The target is the DUF503 domain-containing protein from Microlunatus phosphovorus.

Target sequence: MVMSAFCCPDRRIRSISHHPRALPARTPRQCLPVSDNLPAMFAWVGVIEFDLLLGEVFSLKQKRSVIRPLIAELKRTYAVSVAEVAHHDLHRRAGIAVAVVAGDPAHLTEVLDTIERQVSGHPEFTLVSAERRLRGPED

Starting minibinder: DPSNDEKIRAMEELFEELIETIKKQQKYYEKKNGSDKKSKQLKELKKNLKNARKFMKEMIKEIKSQ

This is the structural model for those sequences.
Amino acid sequence: MVMSAFCCPDRRIRSISHHPRALPARTPRQCLPVSDNLPAMFAWVGVIEFDLLLGEVFSLKQKRSVIRPLIAELKRTYAVSVAEVAHHDLHRRAGIAVAVVAGDPAHLTEVLDTIERQVSGHPEFTLVSAERRLRGPED
Amino acid sequence: DPSNDEKIRAMEELFEELIETIKKQQKYYEKKNGSDKKSKQLKELKKNLKNARKFMKEMIKEIKSQ
Repeated sequence: MVMSAFCCPDRRIRSISHHPRALPARTPRQCLPVSDNLPAMFAWVGVIEFDLLLGEVFSLKQKRSVIRPLIAELKRTYAVSVAEVAHHDLHRRAGIAVAVVAGDPAHLTEVLDTIERQVSGHPEFTLVSAERRLRGPED
Repeated sequence: DPSNDEKIRAMEELFEELIETIKKQQKYYEKKNGSDKKSKQLKELKKNLKNARKFMKEMIKEIKSQ
């Protein structure tokens, strides 16, 4: 059994100006190891590509100020990699890809659904499309 | 095509970051679980890294075919 909700330690270091107060000693949970079968937790790989429209953005500098927080939020919340993969020269459009690993396809799909809902919930973006590709383990 | 090259580069960076995340998580769990399962864990890590690189290559092929 390898099912754990988003089970990777958060490697982000808090800003020097902050004190970790009243919270547990660990950062928000991304992955909790629960078994000797740890490598199987990364056997499935998925990518979701978001095509986003940005409403009130008038420059590439302004686009960066909207896109960078989204990328950081996703990396902080999940054990994922995130990159802008399309529309780099357009200030009101962004192609964002997220790559995720999980132990089984049901958990992978749950993570991708959660990420998609989170992106869709941002008022700064209109989600034009979300396209997924999944790959299971080698035989 | 320059736009395909840019997307390919971005996909390569995405997967290299994912691969580094997999390696870091494996090292973290090896420290917590000790060394008695190291050979099995290493075999599974190699499989997972190989799978991730194959997926990257498939996605790059799709980009080139556009």

All structures and binding changes here were predicted by a computer model, and none was measured.

## Mutant 1: positions 7, 11 and 62

The binder received glutamate in place of Lys7, asparagine in place of Met11 and aspartate in place of Glu62. Lys7 had formed a salt bridge with target Glu49, Met11 had rested against target Glu49 and Val85, and Glu62 had paired with target Arg133.

Computed binding went down sharply. The binder shifted, and Glu7 and Asn11 only grazed target Val85, although Asp62 kept its salt bridge. Turning a positive charge negative near target Glu49 probably hurt, as may the loss of methionine's nonpolar surface.

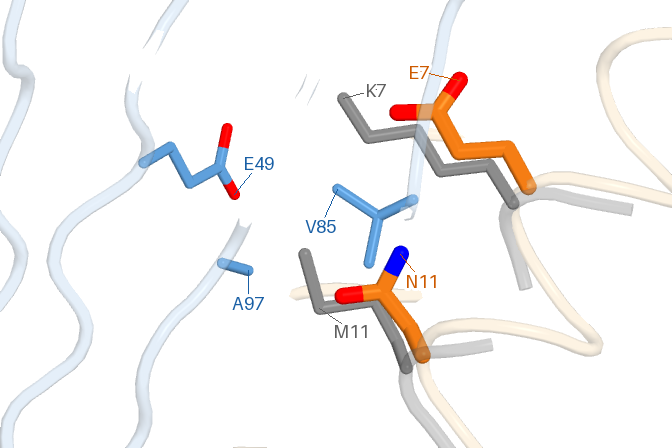
Asparagine in place of Met11 and glutamate in place of Lys7 near target Glu49, Val85 and Ala97, with old side chains gray, new ones orange and target residues blue. These views use one predicted model apiece and draw its polar contacts as dashes; the text follows the consensus of the predictions, so the two can differ.

## Mutant 2: positions 15 and 17

Tyrosine went in place of Phe15, which had touched target Val47, and aspartate in place of Glu17, which had contacted target Lys75 and Ser81.

The mutant came out far behind in the prediction. The binder moved, Asp17 kept both partners, and Tyr15 had no lasting contact. Its added hydroxyl may have suited the nonpolar site poorly, or the shorter aspartate may have pulled the helix out of position.

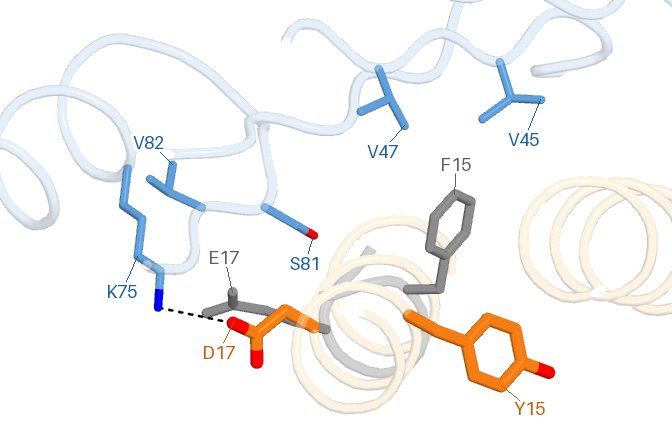
Tyrosine in place of Phe15 and aspartate in place of Glu17, with target Val47, Lys75 and Ser81.

## Mutant 3: positions 7, 29 and 45

This mutant had methionine in place of Lys7, histidine in place of Tyr29 and phenylalanine in place of Leu45. Lys7 had paired with target Glu49, Tyr29 had touched target Leu38, and Leu45 had made no regular target contact.

The modelled interface deteriorated badly, and the binder could not be placed reliably. Methionine cannot form a salt bridge, which offers one explanation, but the other edits may have contributed.

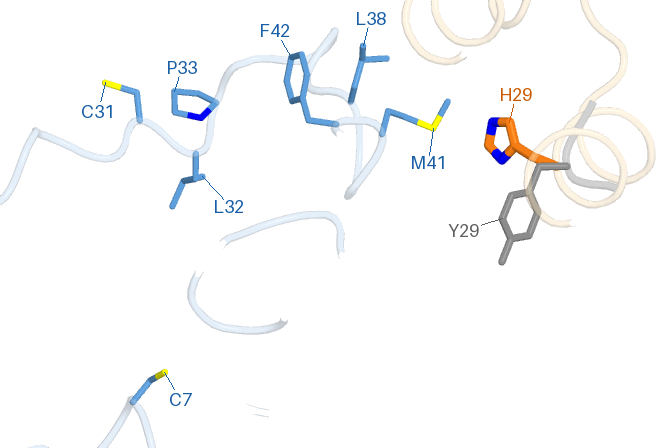
Histidine in place of Tyr29, near target Leu38, Met41 and Phe42.

## Mutant 4: positions 11 and 54

The edits were tyrosine in place of Met11, which had lain against target Glu49 and Val85, and glutamate in place of Lys54. That lysine had paired with target Glu138 but also sat near the like charge of target Arg135.

The mutant was predicted to bind more tightly and became the best design so far, carrying both edits forward. Tyr11 hydrogen-bonded to target Glu49 and covered Val85 and Ala97, its hydroxyl and ring plausibly serving both the polar and nonpolar parts of this patch. Glu54 hardly reached target Arg135 but may have relieved repulsion.

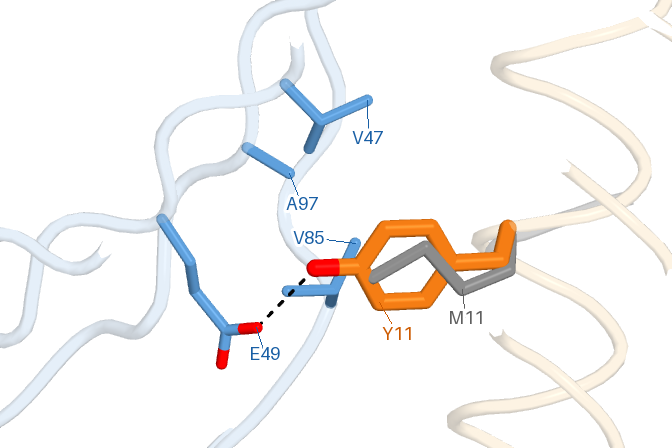
Tyrosine in place of Met11, with target Val47, Glu49, Val85 and Ala97.

## Mutant 5: positions 7, 51 and 55

Arginine went in place of Lys7, threonine in place of Asn51 and leucine in place of Phe55. Lys7 had contacted target Glu49 and Val85, and Asn51 had hydrogen-bonded to target Ala43, Arg135 and Gly136. Phe55 had spanned target Val45 to Val47 and Arg133 to Arg135.

Computed binding stayed about level, so the edits were not kept. Arg7 preserved the salt bridge, while Thr51 and Leu55 both leaned on target Val45 and Arg135. This nonpolar contact may have offset the lost hydrogen bonds and ring.

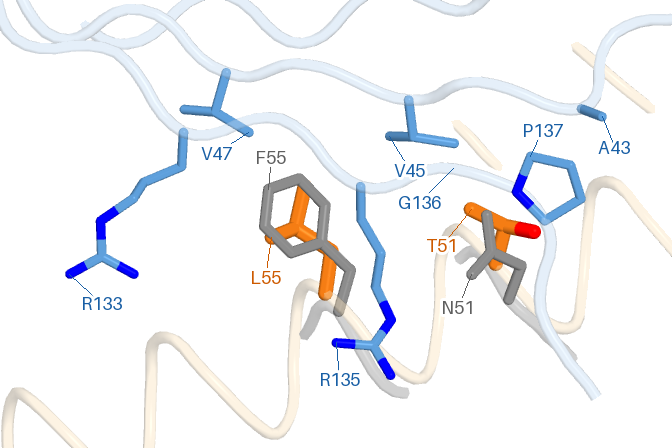
Leucine in place of Phe55 and threonine in place of Asn51, near target Val45, Arg135 and Gly136.

## Mutant 6: positions 51, 54 and 55

Serine in place of the hydrogen-bonding Asn51 came with aspartate in place of Glu54, which had grazed target Arg135. Arginine went in place of Phe55, the ring lying across target Val45 and its neighbors.

The prediction was essentially unchanged, and the best design so far stood. The binder shifted, leaving Ser51 and Asp54 with little or no contact, while Arg55 lay along target Val45, Arg135 and Gly136. New contacts from the first helix, including Tyr11 with target Val47, may have compensated.

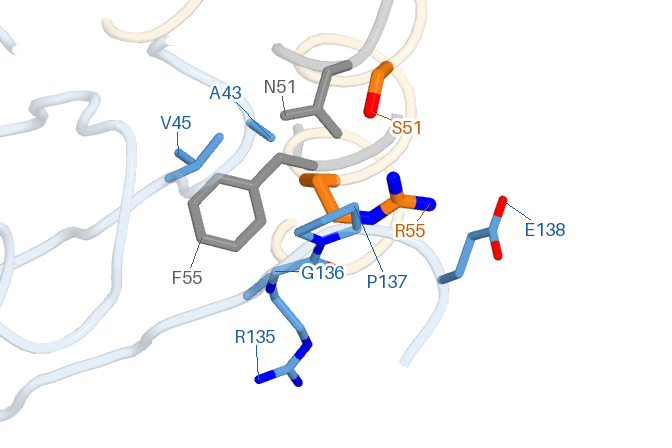
Arginine in place of Phe55 and serine in place of Asn51 near target Val45, Arg135 and Pro137, with the old binder overlaid on the new pose.

## Mutant 7: positions 29 and 32

Glutamate went in place of Tyr29, which had touched target Leu38 and Pro39, and alanine in place of Lys32, which had no consistent target partner.

The mutant came out roughly even in the prediction and was set aside. Glu29 met target Met41 instead, and Ala32 stayed clear of the target. The tyrosine's contacts appeared to be dispensable.

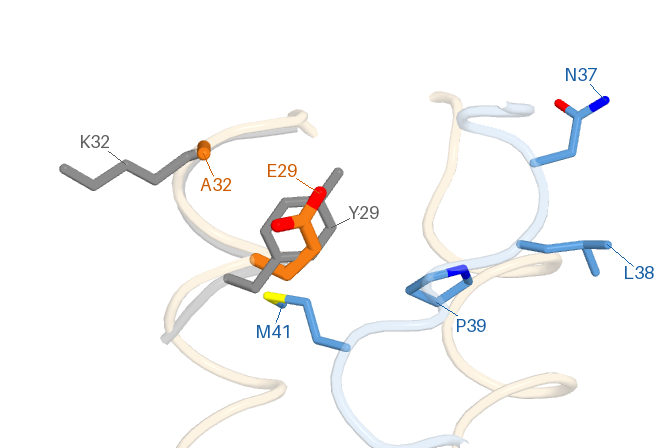
Glutamate in place of Tyr29 and alanine in place of Lys32, near target Leu38, Pro39 and Met41.

## Mutant 8: positions 11, 14 and 51

The binder took alanine in place of Tyr11, glycine in place of Leu14 and histidine in place of Asn51. Tyr11 had engaged target Glu49, Val85 and Ala97, and Asn51 had bonded to target Ala43, Arg135 and Gly136. Leu14 had nestled among target Ser81, Val82, Ala83, Ala97 and Ala99.

These edits were predicted to destabilize the complex greatly, and no trustworthy arrangement emerged. Removing two large side chains probably hollowed out the interface, and glycine also tends to weaken helices.

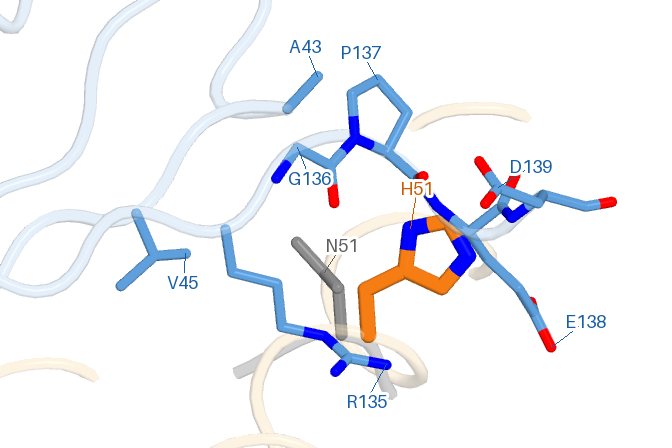
Histidine in place of Asn51, overlaid on the earlier pose near target Ala43, Arg135 and Gly136.

## Mutant 9: positions 14 and 51

Alanine went in place of Leu14, which had filled the patch around target Ala83, and glutamate in place of Asn51, a hydrogen-bond partner of target Arg135 and the nearby backbone.

The mutant was predicted to bind far more weakly, with its placement uncertain. Alanine was probably too small to cover leucine's patch. Glu51 may also have been unwelcome near target Glu138 and Asp139.

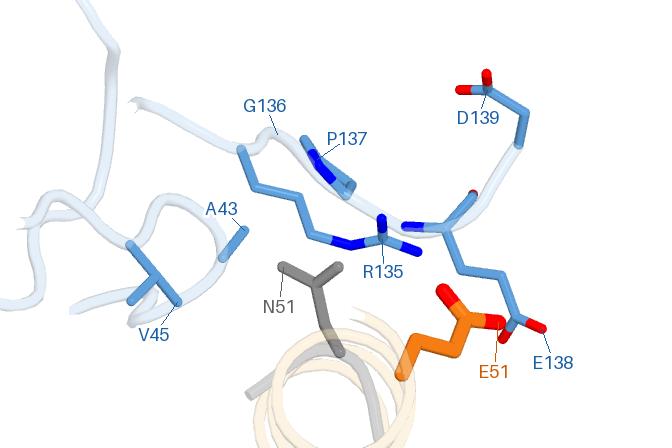
Glutamate in place of Asn51, overlaid on the earlier pose near target Arg135, Glu138 and Asp139.

## Mutant 10: positions 11, 29 and 44

The edits were leucine in place of Tyr11, phenylalanine in place of Tyr29 and lysine in place of Glu44. Tyr11 had hydrogen-bonded to target Glu49, Tyr29 had touched target Leu38 and Pro39, and Glu44 had met target Met41.

Computed binding went down. Leu11 only brushed target Val85, while Phe29 touched target Leu38 and Lys44 touched target Pro39. Since position 29 had tolerated glutamate, losing the ring and hydroxyl of Tyr11 seemed the likeliest cause.

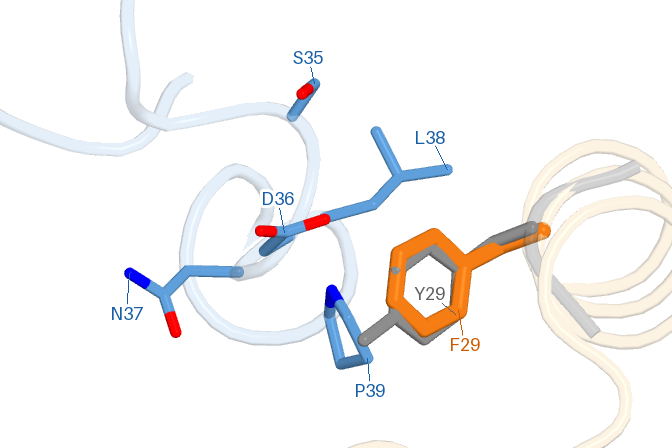
Phenylalanine in place of Tyr29, near target Leu38 and Pro39.

## Mutant 11: positions 22 and 51

Valine went in place of Ile22, which had rested on target Val101, and aspartate in place of Asn51, with its bonds to target Ala43, Arg135 and Gly136.

The mutant fell far behind in the prediction. Val22 still reached target Val101, but Asp51 lost regular contact. Serine had given up the same bonds with little net effect, so the negative charge was a likelier culprit, perhaps alongside the smaller valine.

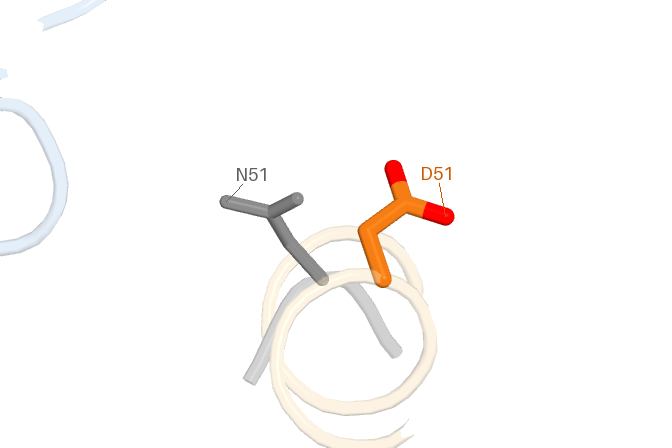
Aspartate in place of Asn51, with the old binder overlaid on the new pose and no target residue near enough to draw.

## Mutant 12: positions 18 and 32

Asparagine went in place of Leu18, which had covered target Ala99, Val100 and Val101, and tyrosine in place of Lys32, which had no regular target contact.

The modelled interface deteriorated severely, leaving the binder's position in doubt. A polar amide probably made a poor substitute for leucine on this hydrophobic strand.

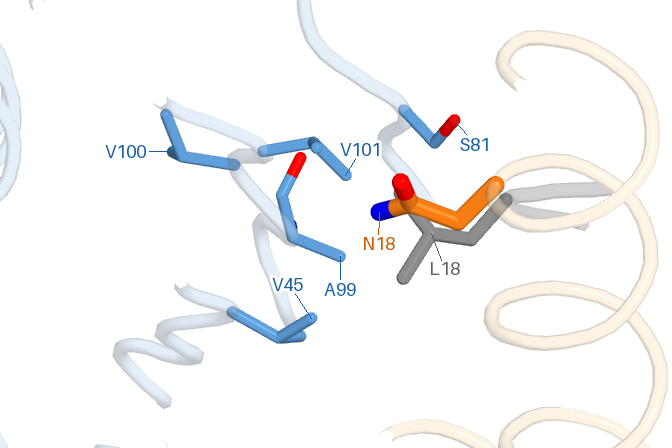
Asparagine in place of Leu18, with target Ala99, Val100 and Val101.

## Mutant 13: positions 10 and 14

This mutant carried glutamine in place of Ala10, which had touched target Val85, and glutamate in place of Leu14, which had sat against target Ala83, Ala97 and Ala99.

Predicted binding was much weaker, and the model found no dependable placement. Burying a charge among alanines would be costly, and the larger Gln10 may have added crowding.

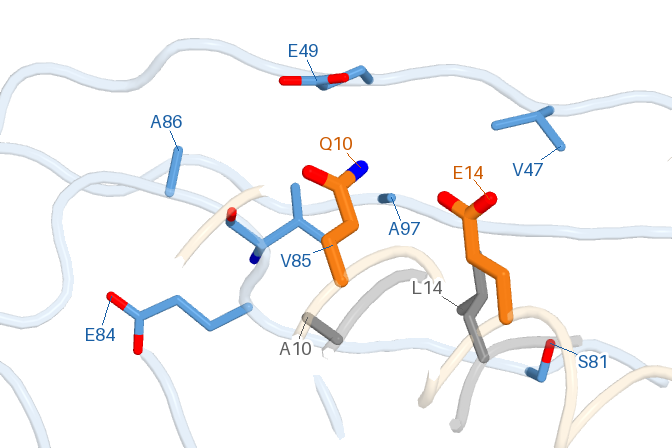
Glutamate in place of Leu14 and glutamine in place of Ala10, overlaid on the earlier pose near target Ser81, Val85 and Ala97.

## Mutant 14: positions 47, 48 and 51

Glycine went in place of Lys47, tyrosine in place of Asn48 and threonine in place of Asn51. Lys47 had lacked a steady partner, Asn48 had bonded to the backbone of target Phe42, and Asn51 to target Ala43, Arg135 and Gly136.

The modelled interface improved, and this mutant became the best design so far, with all three edits retained. The binder shifted, letting Tyr48 lie against target Ala43, Val101 and Ala102 and hydrogen-bond to the Gly103 backbone. Thr51 bonded to the backbone of target Ala43 and touched Val45 and Arg135, while Gly47 grazed target Ala43. Glu54 gained a salt bridge with target Arg135. The new ring was a plausible contributor, though no mutant tested it alone.

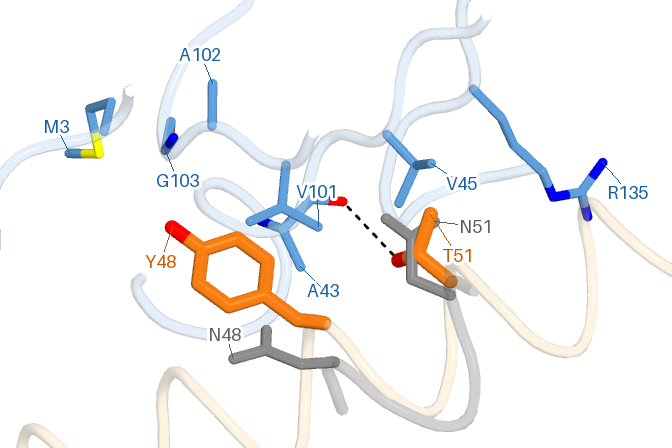
Tyrosine in place of Asn48 and threonine in place of Asn51 near target Ala43, Val101 and Gly103, with the old binder overlaid on the new pose.

## Mutant 15: positions 18, 44 and 62

The edits were valine in place of Leu18, arginine in place of Glu44 and glutamine in place of Glu62. Leu18 had covered target Ala99 and Val101, Glu44 no longer had a steady contact, and Glu62 had paired with target Arg133.

Computed binding dropped steeply. The binder moved, Val18 only skimmed the target, and Arg44 found no partner. Gln62 held target Arg133 by a hydrogen bond alone, and Thr51 lost its bond to target Ala43. Valine's shorter reach and the missing salt bridge could both have mattered.

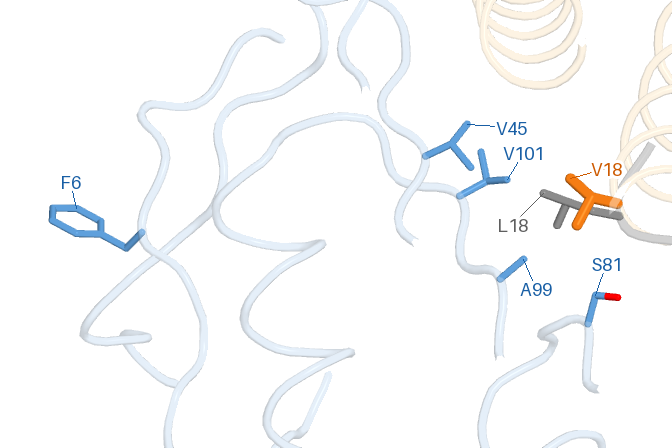
Valine in place of Leu18, with target Ser81, Ala99 and Val101.

## Mutant 16: positions 6 and 7

Asparagine went in place of Glu6, which had hydrogen-bonded to target His88, and arginine in place of Lys7, the partner of target Glu49.

Predicted binding scarcely changed, and neither edit was kept. Asn6 made only faint contact with target His88, suggesting that the bond had mattered little. Arg7 again maintained the salt bridge.

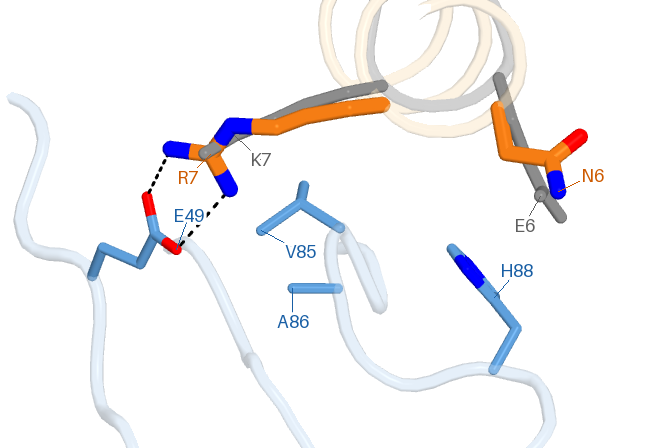
Asparagine in place of Glu6 and arginine in place of Lys7, with target Glu49 and His88.

## The design and its target

The best design overall was mutant 14, which combined Tyr11, Gly47, Tyr48, Thr51 and Glu54. It came out far ahead of the starting binder in the prediction, with a confidently modelled interface.

Final sequence: DPSNDEKIRAYEELFEELIETIKKQQKYYEKKNGSDKKSKQLKELKGYLKTAREFMKEMIKEIKSQ

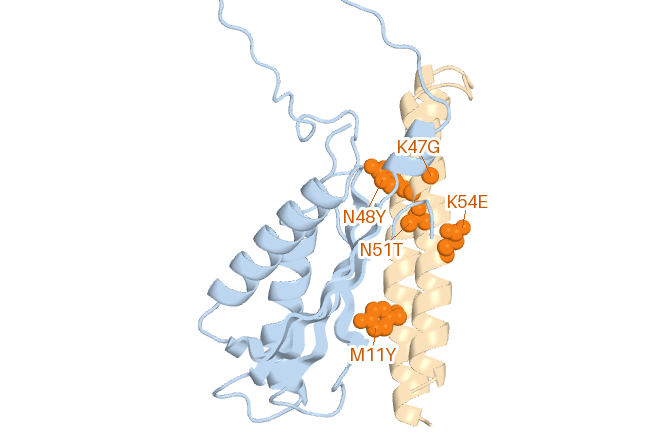
The final complex, with the target pale blue, the binder pale orange and the side chains that differ from the start as orange spheres.

Because edits always came in groups, the lessons about single positions were inferences. The predictions favored a hydrophobic center, with binder Leu14 and Leu18 over target Ala83, Ala97, Ala99 and Val101, and Phe15 against target Val47. Every mutant that made either leucine smaller or more polar fell far behind in computed binding.

On either side, the predictions favored tyrosines offering both a ring and a hydrogen bond, at binder position 11 toward target Glu49 and at 48 toward target Gly103. They also favored complementary charges: lysine or arginine at binder position 7 for target Glu49, and glutamates at 17, 54, 58 and 62 for target Lys75, Arg135 and Arg133, although Glu58 was never varied. Small, neutral polar residues suited binder position 51, and Phe55 covered a broad patch but proved replaceable, as did Glu6 and Tyr29.

The predictions argued against shrinking the central leucines, putting polar groups in their place, removing the positive charge at binder position 7 or adding a negative one at 51.